# Side-chain edits in a minibinder for a Terrisporobacter protein

The target is the endospore appendages core domain-containing protein from Terrisporobacter.

Target sequence: MYNKCCGEWYERPDCHERPDRDEKVECNIKSECCQGFVKQQFSITATATDDDGTVVYRNSNNFAVTGTIILTNLGRRNITFTAGDKQIIVAPNEMGVIIAANIDHVTINTTTANTTSRALLCFDIQVPSPEFECCS

Starting binder sequence: SNENLRNAKLLKTMSVDERDRVEELLLQGQEDAGRQIMVDFFRGKISPVQTERVFQLFRRVVLPNQ

Predicted complex (target, then binder):
Amino acid sequence: MYNKCCGEWYERPDCHERPDRDEKVECNIKSECCQGFVKQQFSITATATDDDGTVVYRNSNNFAVTGTIILTNLGRRNITFTAGDKQIIVAPNEMGVIIAANIDHVTINTTTANTTSRALLCFDIQVPSPEFECCS
Amino acid sequence: SNENLRNAKLLKTMSVDERDRVEELLLQGQEDAGRQIMVDFFRGKISPVQTERVFQLFRRVVLPNQ
Repeated sequence: MYNKCCGEWYERPDCHERPDRDEKVECNIKSECCQGFVKQQFSITATATDDDGTVVYRNSNNFAVTGTIILTNLGRRNITFTAGDKQIIVAPNEMGVIIAANIDHVTINTTTANTTSRALLCFDIQVPSPEFECCS
Repeated sequence: SNENLRNAKLLKTMSVDERDRVEELLLQGQEDAGRQIMVDFFRGKISPVQTERVFQLFRRVVLPNQ
């Protein structure tokens, strides 16, 4: 039987998973083990400003991170949303999605000087972990 | 997570102006007044429990680190 996390199975999907039990913690990261990868899902709140390259996520390791990032523009200004080598503009009250194979940085900025816009970013990424024990 | 994405979709149903009003009240420390705007907006559309979850998400957006 293989690990079922990345299409391979080695244990039942929820037999040792812990539901979110941190009732007083405002951060919630869900991790699922795969053969050779840990799949992580989490959210970040951020404010885009007119500064170029405001970094909201950085991969500080020497391995590539792949995945999907969804930005919701909850403000009134366009947000330039960049992940790895991909970039899109997300209009007010819209969502944008980037799927990338090498996410070294995620940045956000407004395109209009002296403006800001608030955002929620939802991450669904895969972090390499060849020898990682599952269900920790 | 899927819950945050769902709550963000619900936040999008409010206009930017309505959310700006909630934001102003939160920044002024008037959390109950801000909450009441969302309660009034979502009445009859989603449950009170879900309304509170949507409000808490927006509060984290406005006041991310305390």

Every structure and binding outcome here is predicted rather than measured.

## Binder helices 4 and 2

Trial 1. The starting binder is the first template, the running best on which each edit is made. Does Arg59→Asn leave predicted binding increased, decreased or unchanged?

Result: Decreased. Arg59, in helix 4, has no steady target contact, yet the Asn variant cannot be placed reliably on the target. The contacts do not explain this.

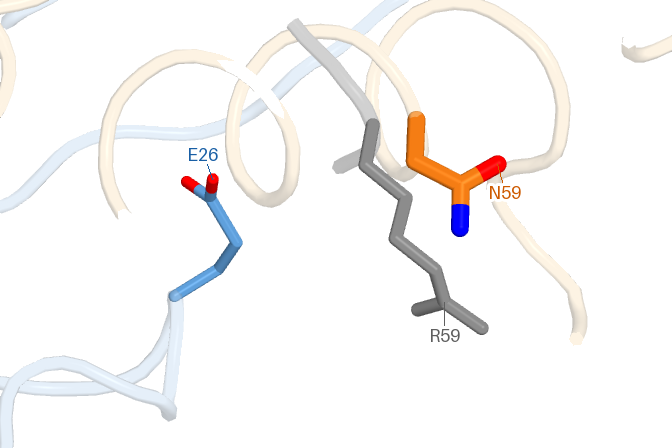
Arg59→Asn with target Glu26, showing the old side chain in gray, the new in orange and the target in blue. The close-ups each come from a single predicted structure, whose polar contacts are dashed; the text goes by what most predictions agree on, which may be fewer bonds.

Trial 2. Is Arg60→Val predicted to bind better than the template, worse or the same?

Result: Worse. Arg60, in helix 4, hydrogen-bonds through its backbone to target Thr45. With Val, the binding mode is uncertain. A β-branched residue may disturb the helical backbone that supplies this bond.

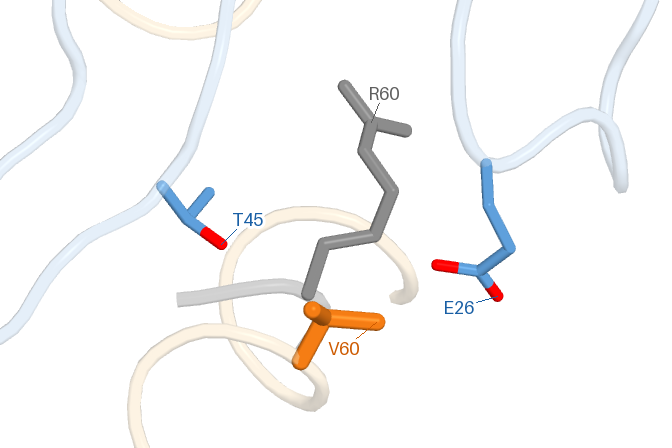
Arg60→Val with target Glu26 and Thr45.

Trial 3. How should Arg19→Ile rank against the template in predicted binding?

Result: Below it. From helix 2, Arg19 rests against target Leu74 and hydrogen-bonds to that residue's backbone and to target Asn93. An Ile side chain cannot form these bonds, which may be why no convincing complex emerges.

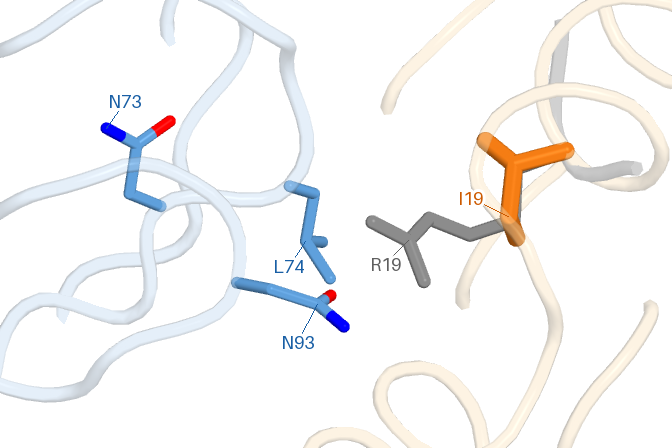
Arg19→Ile, overlaid on the earlier pose, with target Asn73, Leu74 and Asn93.

## Helix 1 and the binder's N-terminus

Trial 4. Which way does predicted affinity move with Asn4→Asp?

Result: Sharply upward, and Asp4 joins the template. Both residues, in helix 1, touch and hydrogen-bond to target Ser43, while binder Arg60 loses its backbone bond to target Thr45. These contacts do not explain the gain. The carboxylate may accept a stronger hydrogen bond, or its charge may stabilize the start of the helix.

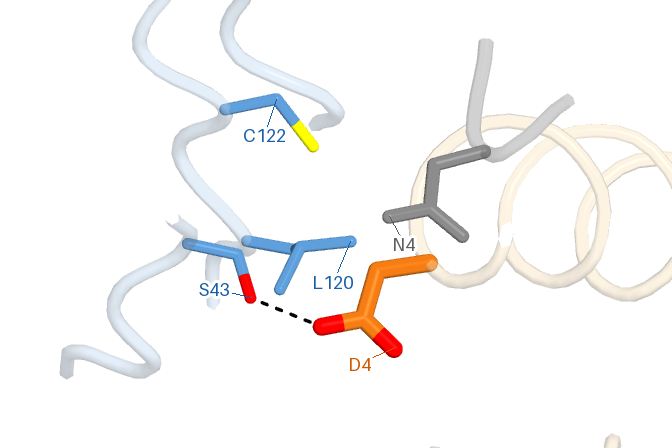
Asn4→Asp with target Ser43, Leu120 and Cys122.

Trial 5. Is predicted binding increased, decreased or unchanged by Lys12→Tyr?

Result: Greatly decreased. Lys12, in helix 1, lies against target Thr72, Asn93, Glu94 and Met95, and its backbone hydrogen-bonds to Asn93. The Tyr variant has no dependable placement, suggesting that a broad, rigid ring fits poorly here.

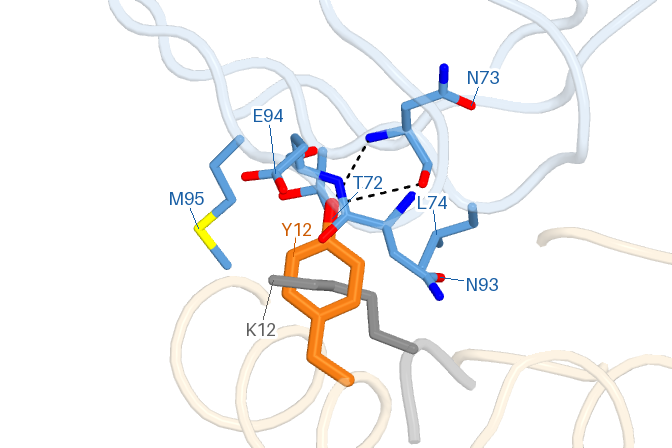
Lys12→Tyr with target Thr72, Asn93, Glu94 and Met95.

Trial 6. Is Lys12→Arg expected to bind better than the template, worse or the same?

Result: Better, and Arg12 is carried forward. Arg keeps the packing against target Thr72 and Met95 and the backbone bond to target Asn93. It gives up packing on target Asn93 and Glu94 but adds a hydrogen bond to the Asn93 backbone, which may account for the gain.

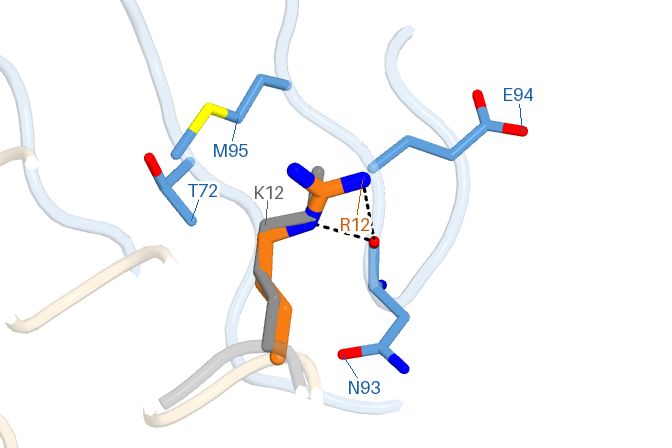
Lys12→Arg with target Thr72, Asn93, Glu94 and Met95.

Trial 7. Where does Ala8→Leu rank against the template in modelled binding?

Result: Far below it. Ala8, in helix 1, sits against target Thr72. Leu also reaches target Met95 and Leu120, but binder Asp4 stops packing against target Ser43. The larger side chain probably shifts the helix out of a close fit.

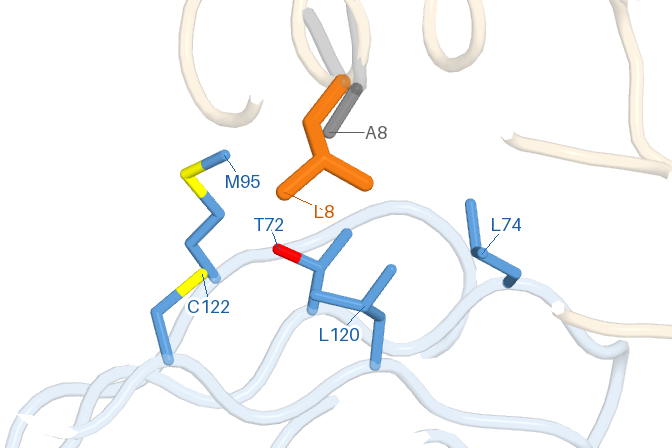
Ala8→Leu with target Thr72, Met95 and Leu120.

Trial 8. In which direction does Ser1→Trp move computed affinity?

Result: Steeply downward. Ser1, in the N-terminal loop, only grazes target Phe42, Ser43 and Cys122. Trp presses against these and target Gln41 and Phe123, hydrogen-bonding to the backbones of both phenylalanines. Binder Asp4 also gains contact with target Leu120. The added contacts leave the loss unexplained.

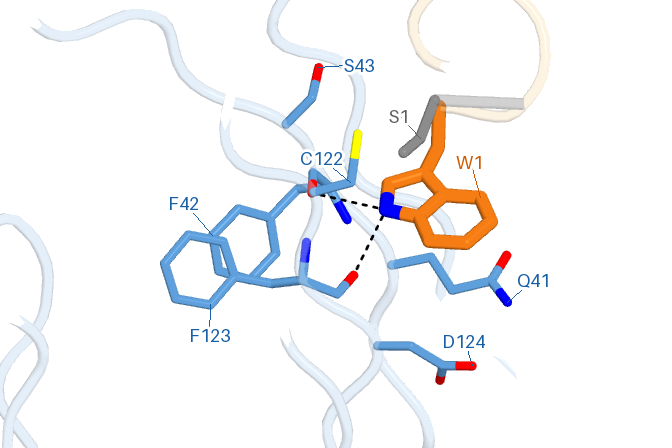
Ser1→Trp with target Gln41, Phe42, Ser43, Cys122 and Phe123.

## Around target Arg118, Leu120 and the Leu74–Arg76 loop

Trial 9. Does Glu23→Tyr increase predicted binding, decrease it or leave it unchanged?

Result: It greatly decreases it. Glu23, in helix 2, lies against target Arg118 and forms a salt bridge with it. Tyr keeps the packing but offers only a neutral hydrogen bond, so the negative charge appears to matter.

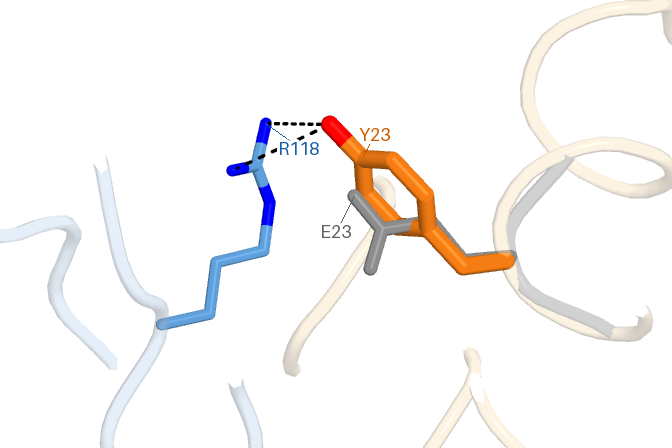
Glu23→Tyr with target Arg118.

Trial 10. Is Leu57→Lys better, worse or the same as the template for predicted binding?

Result: Far worse. Leu57, in helix 4, makes a hydrophobic contact with target Leu120. Lys trades it for a salt bridge with target Glu26, which apparently cannot repay the lost nonpolar packing.

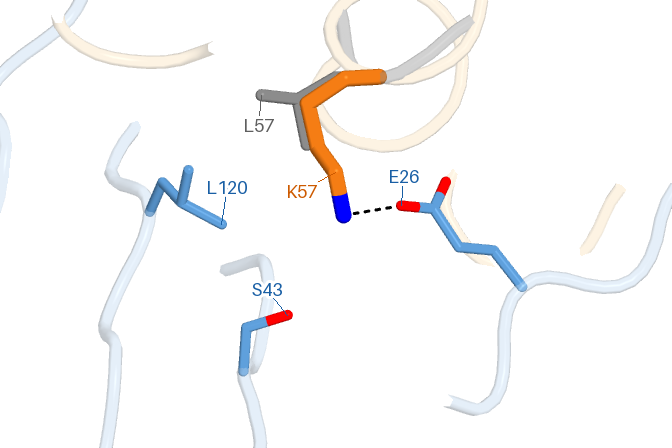
Leu57→Lys with target Glu26, Ser43 and Leu120.

Trial 11. How does Asp20→Gln rank against the template in computed binding?

Result: About level, so Asp20 stays. In helix 2, Asp20 forms a salt bridge with target Arg76, whereas Gln simply rests against it. Binder Asp17 also pairs with that arginine, perhaps making this charge dispensable.

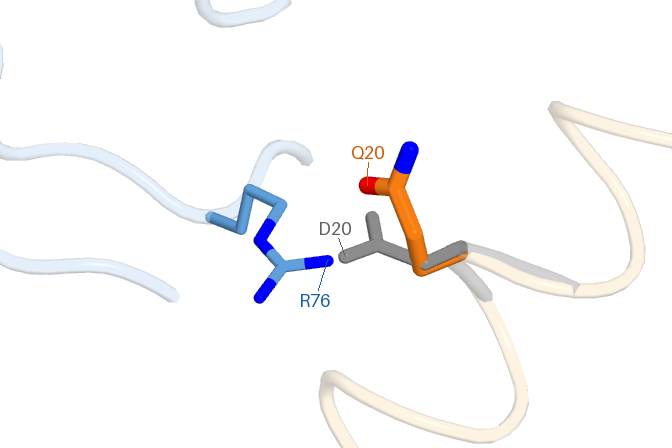
Asp20→Gln with target Arg76.

Trial 12. Which way does expected affinity move with Arg19→Ser?

Result: Far downward. Ser is probably too short to reproduce Arg's hydrogen bonds to target Leu74 and Asn93 or its packing against Leu74, and the variant's position on the target is uncertain. With Ile also losing, this site seems to need both reach and hydrogen-bond donors.

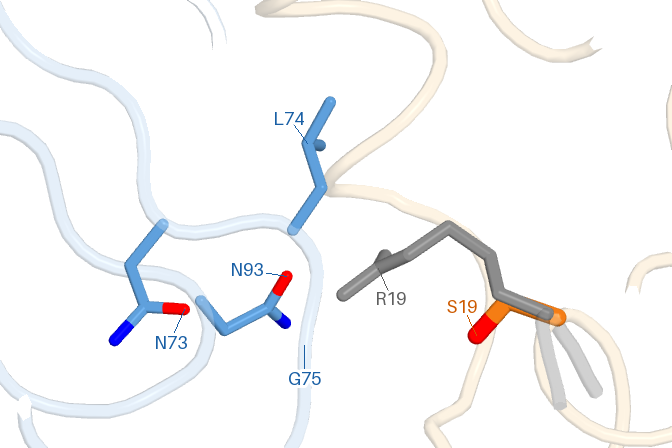
Arg19→Ser, overlaid on the earlier pose, with target Asn73, Leu74, Gly75 and Asn93.

## Around target Asn93

Trial 13. With Arg12→Ile, is modelled binding increased, decreased or unchanged?

Result: Increased, and Ile12 enters the template. Ile packs against target Asn93 and Met95, without Arg's hydrogen bonds to Asn93 or its contact with target Thr72. Those bonds therefore seem optional. A compact aliphatic group may suit this patch better than flexible Lys or Arg, or bulky Tyr.

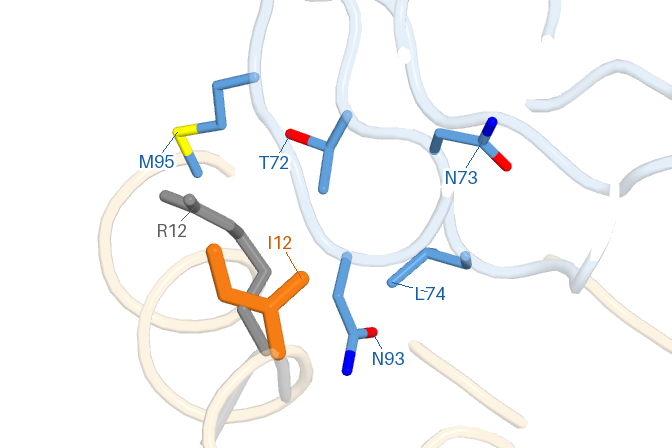
Arg12→Ile with target Thr72, Asn93 and Met95.

Trial 14. Is Val16→Glu predicted to bind better than the template, worse or the same?

Result: Worse. Val16, in helix 2, leans on target Arg76. Glu keeps that contact, adds a salt bridge and reaches target Pro92, while binder Asp20 gains packing against the same arginine. However, binder Met14 loses its backbone hydrogen bond to target Asn93. That loss, or charge crowding near binder Asp17 and Asp20, may outweigh the gains.

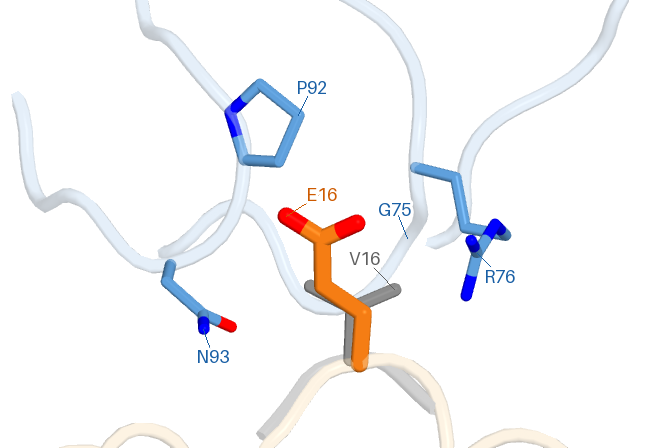
Val16→Glu with target Gly75, Arg76, Pro92 and Asn93.

## Near the binder's termini

Trial 15. How should Ser1→Phe rank against the template in expected binding?

Result: Far below it. Ser1 only brushes target Phe42, Ser43 and Cys122, yet the Phe variant yields no trustworthy complex. Together with Trp, this suggests that large aromatics are unwelcome here, though the contacts do not show why.

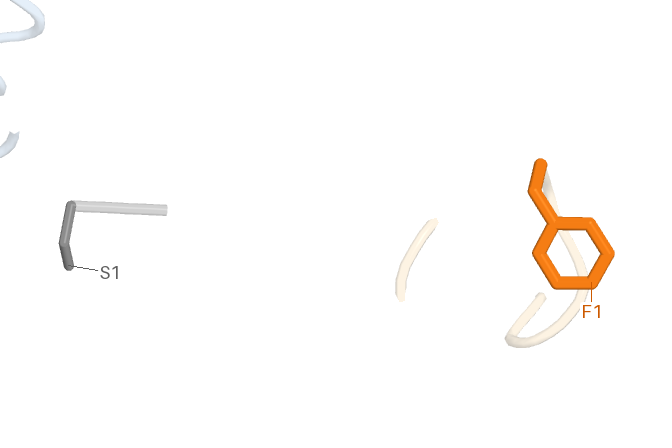
Ser1→Phe, overlaid on the earlier pose, with no target residue close enough to draw.

Trial 16. Which direction does predicted affinity take with Val62→Asp?

Result: Sharply downward. Val62, in helix 4, touches target Arg118. Asp retains that contact and adds a salt bridge, but binder Glu23 loses its packing against the arginine. The two acids may compete for one partner, and Asp may be costly to remove from water.

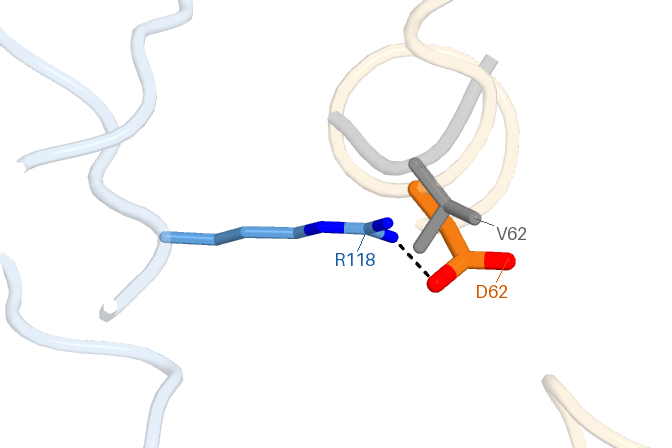
Val62→Asp with target Arg118.

Trial 17. Does Asp4→Tyr leave computed binding increased, decreased or unchanged?

Result: Greatly decreased. Tyr still touches target Ser43 but lacks the hydrogen bond that both Asp and Asn make. A short polar side chain seems to have the geometry for this site.

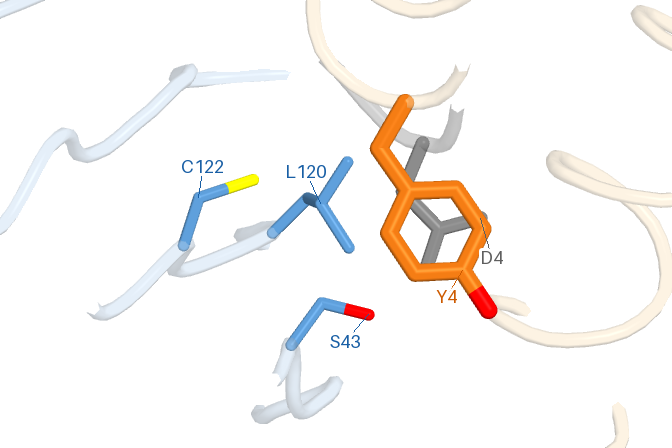
Asp4→Tyr with target Ser43, Leu120 and Cys122.

## What this target wants from a binder

The highest-ranked design carries Asn4→Asp and Lys12→Ile. Its interface is modelled with confidence, and it is predicted to bind far better than the starting binder.

Final binder sequence: SNEDLRNAKLLITMSVDERDRVEELLLQGQEDAGRQIMVDFFRGKISPVQTERVFQLFRRVVLPNQ

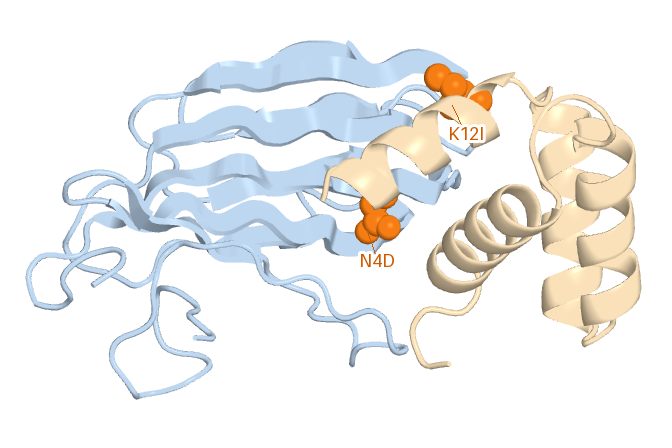
The final complex, with the target pale blue, the binder pale orange and side chains that differ from the start as orange spheres.

In binder helix 1, the predictions favor a short acidic hydrogen-bond acceptor at position 4 for target Ser43, a small residue at 8 against target Thr72, and a compact aliphatic one at 12 against target Asn93 and Met95. Binder Leu5, Lys9 and Leu11 add packing but are untested.

In helix 2, they favor Val at 16, Arg at 19 to reach target Leu74 and Asn93, and an acid at 23 for target Arg118, while position 20 tolerates neutral Gln. In helix 4, they favor nonpolar Leu57 and Val62 against target Leu120 and Arg118, respectively, with binder Arg59 and Arg60 retained.

The predictions disfavor aromatics at binder positions 1, 4, 12 and 23, added bulk at 8, acids at 16 and 62, and Lys at 57. An extra contact or salt bridge does not by itself improve predicted binding, especially when it displaces an existing interaction.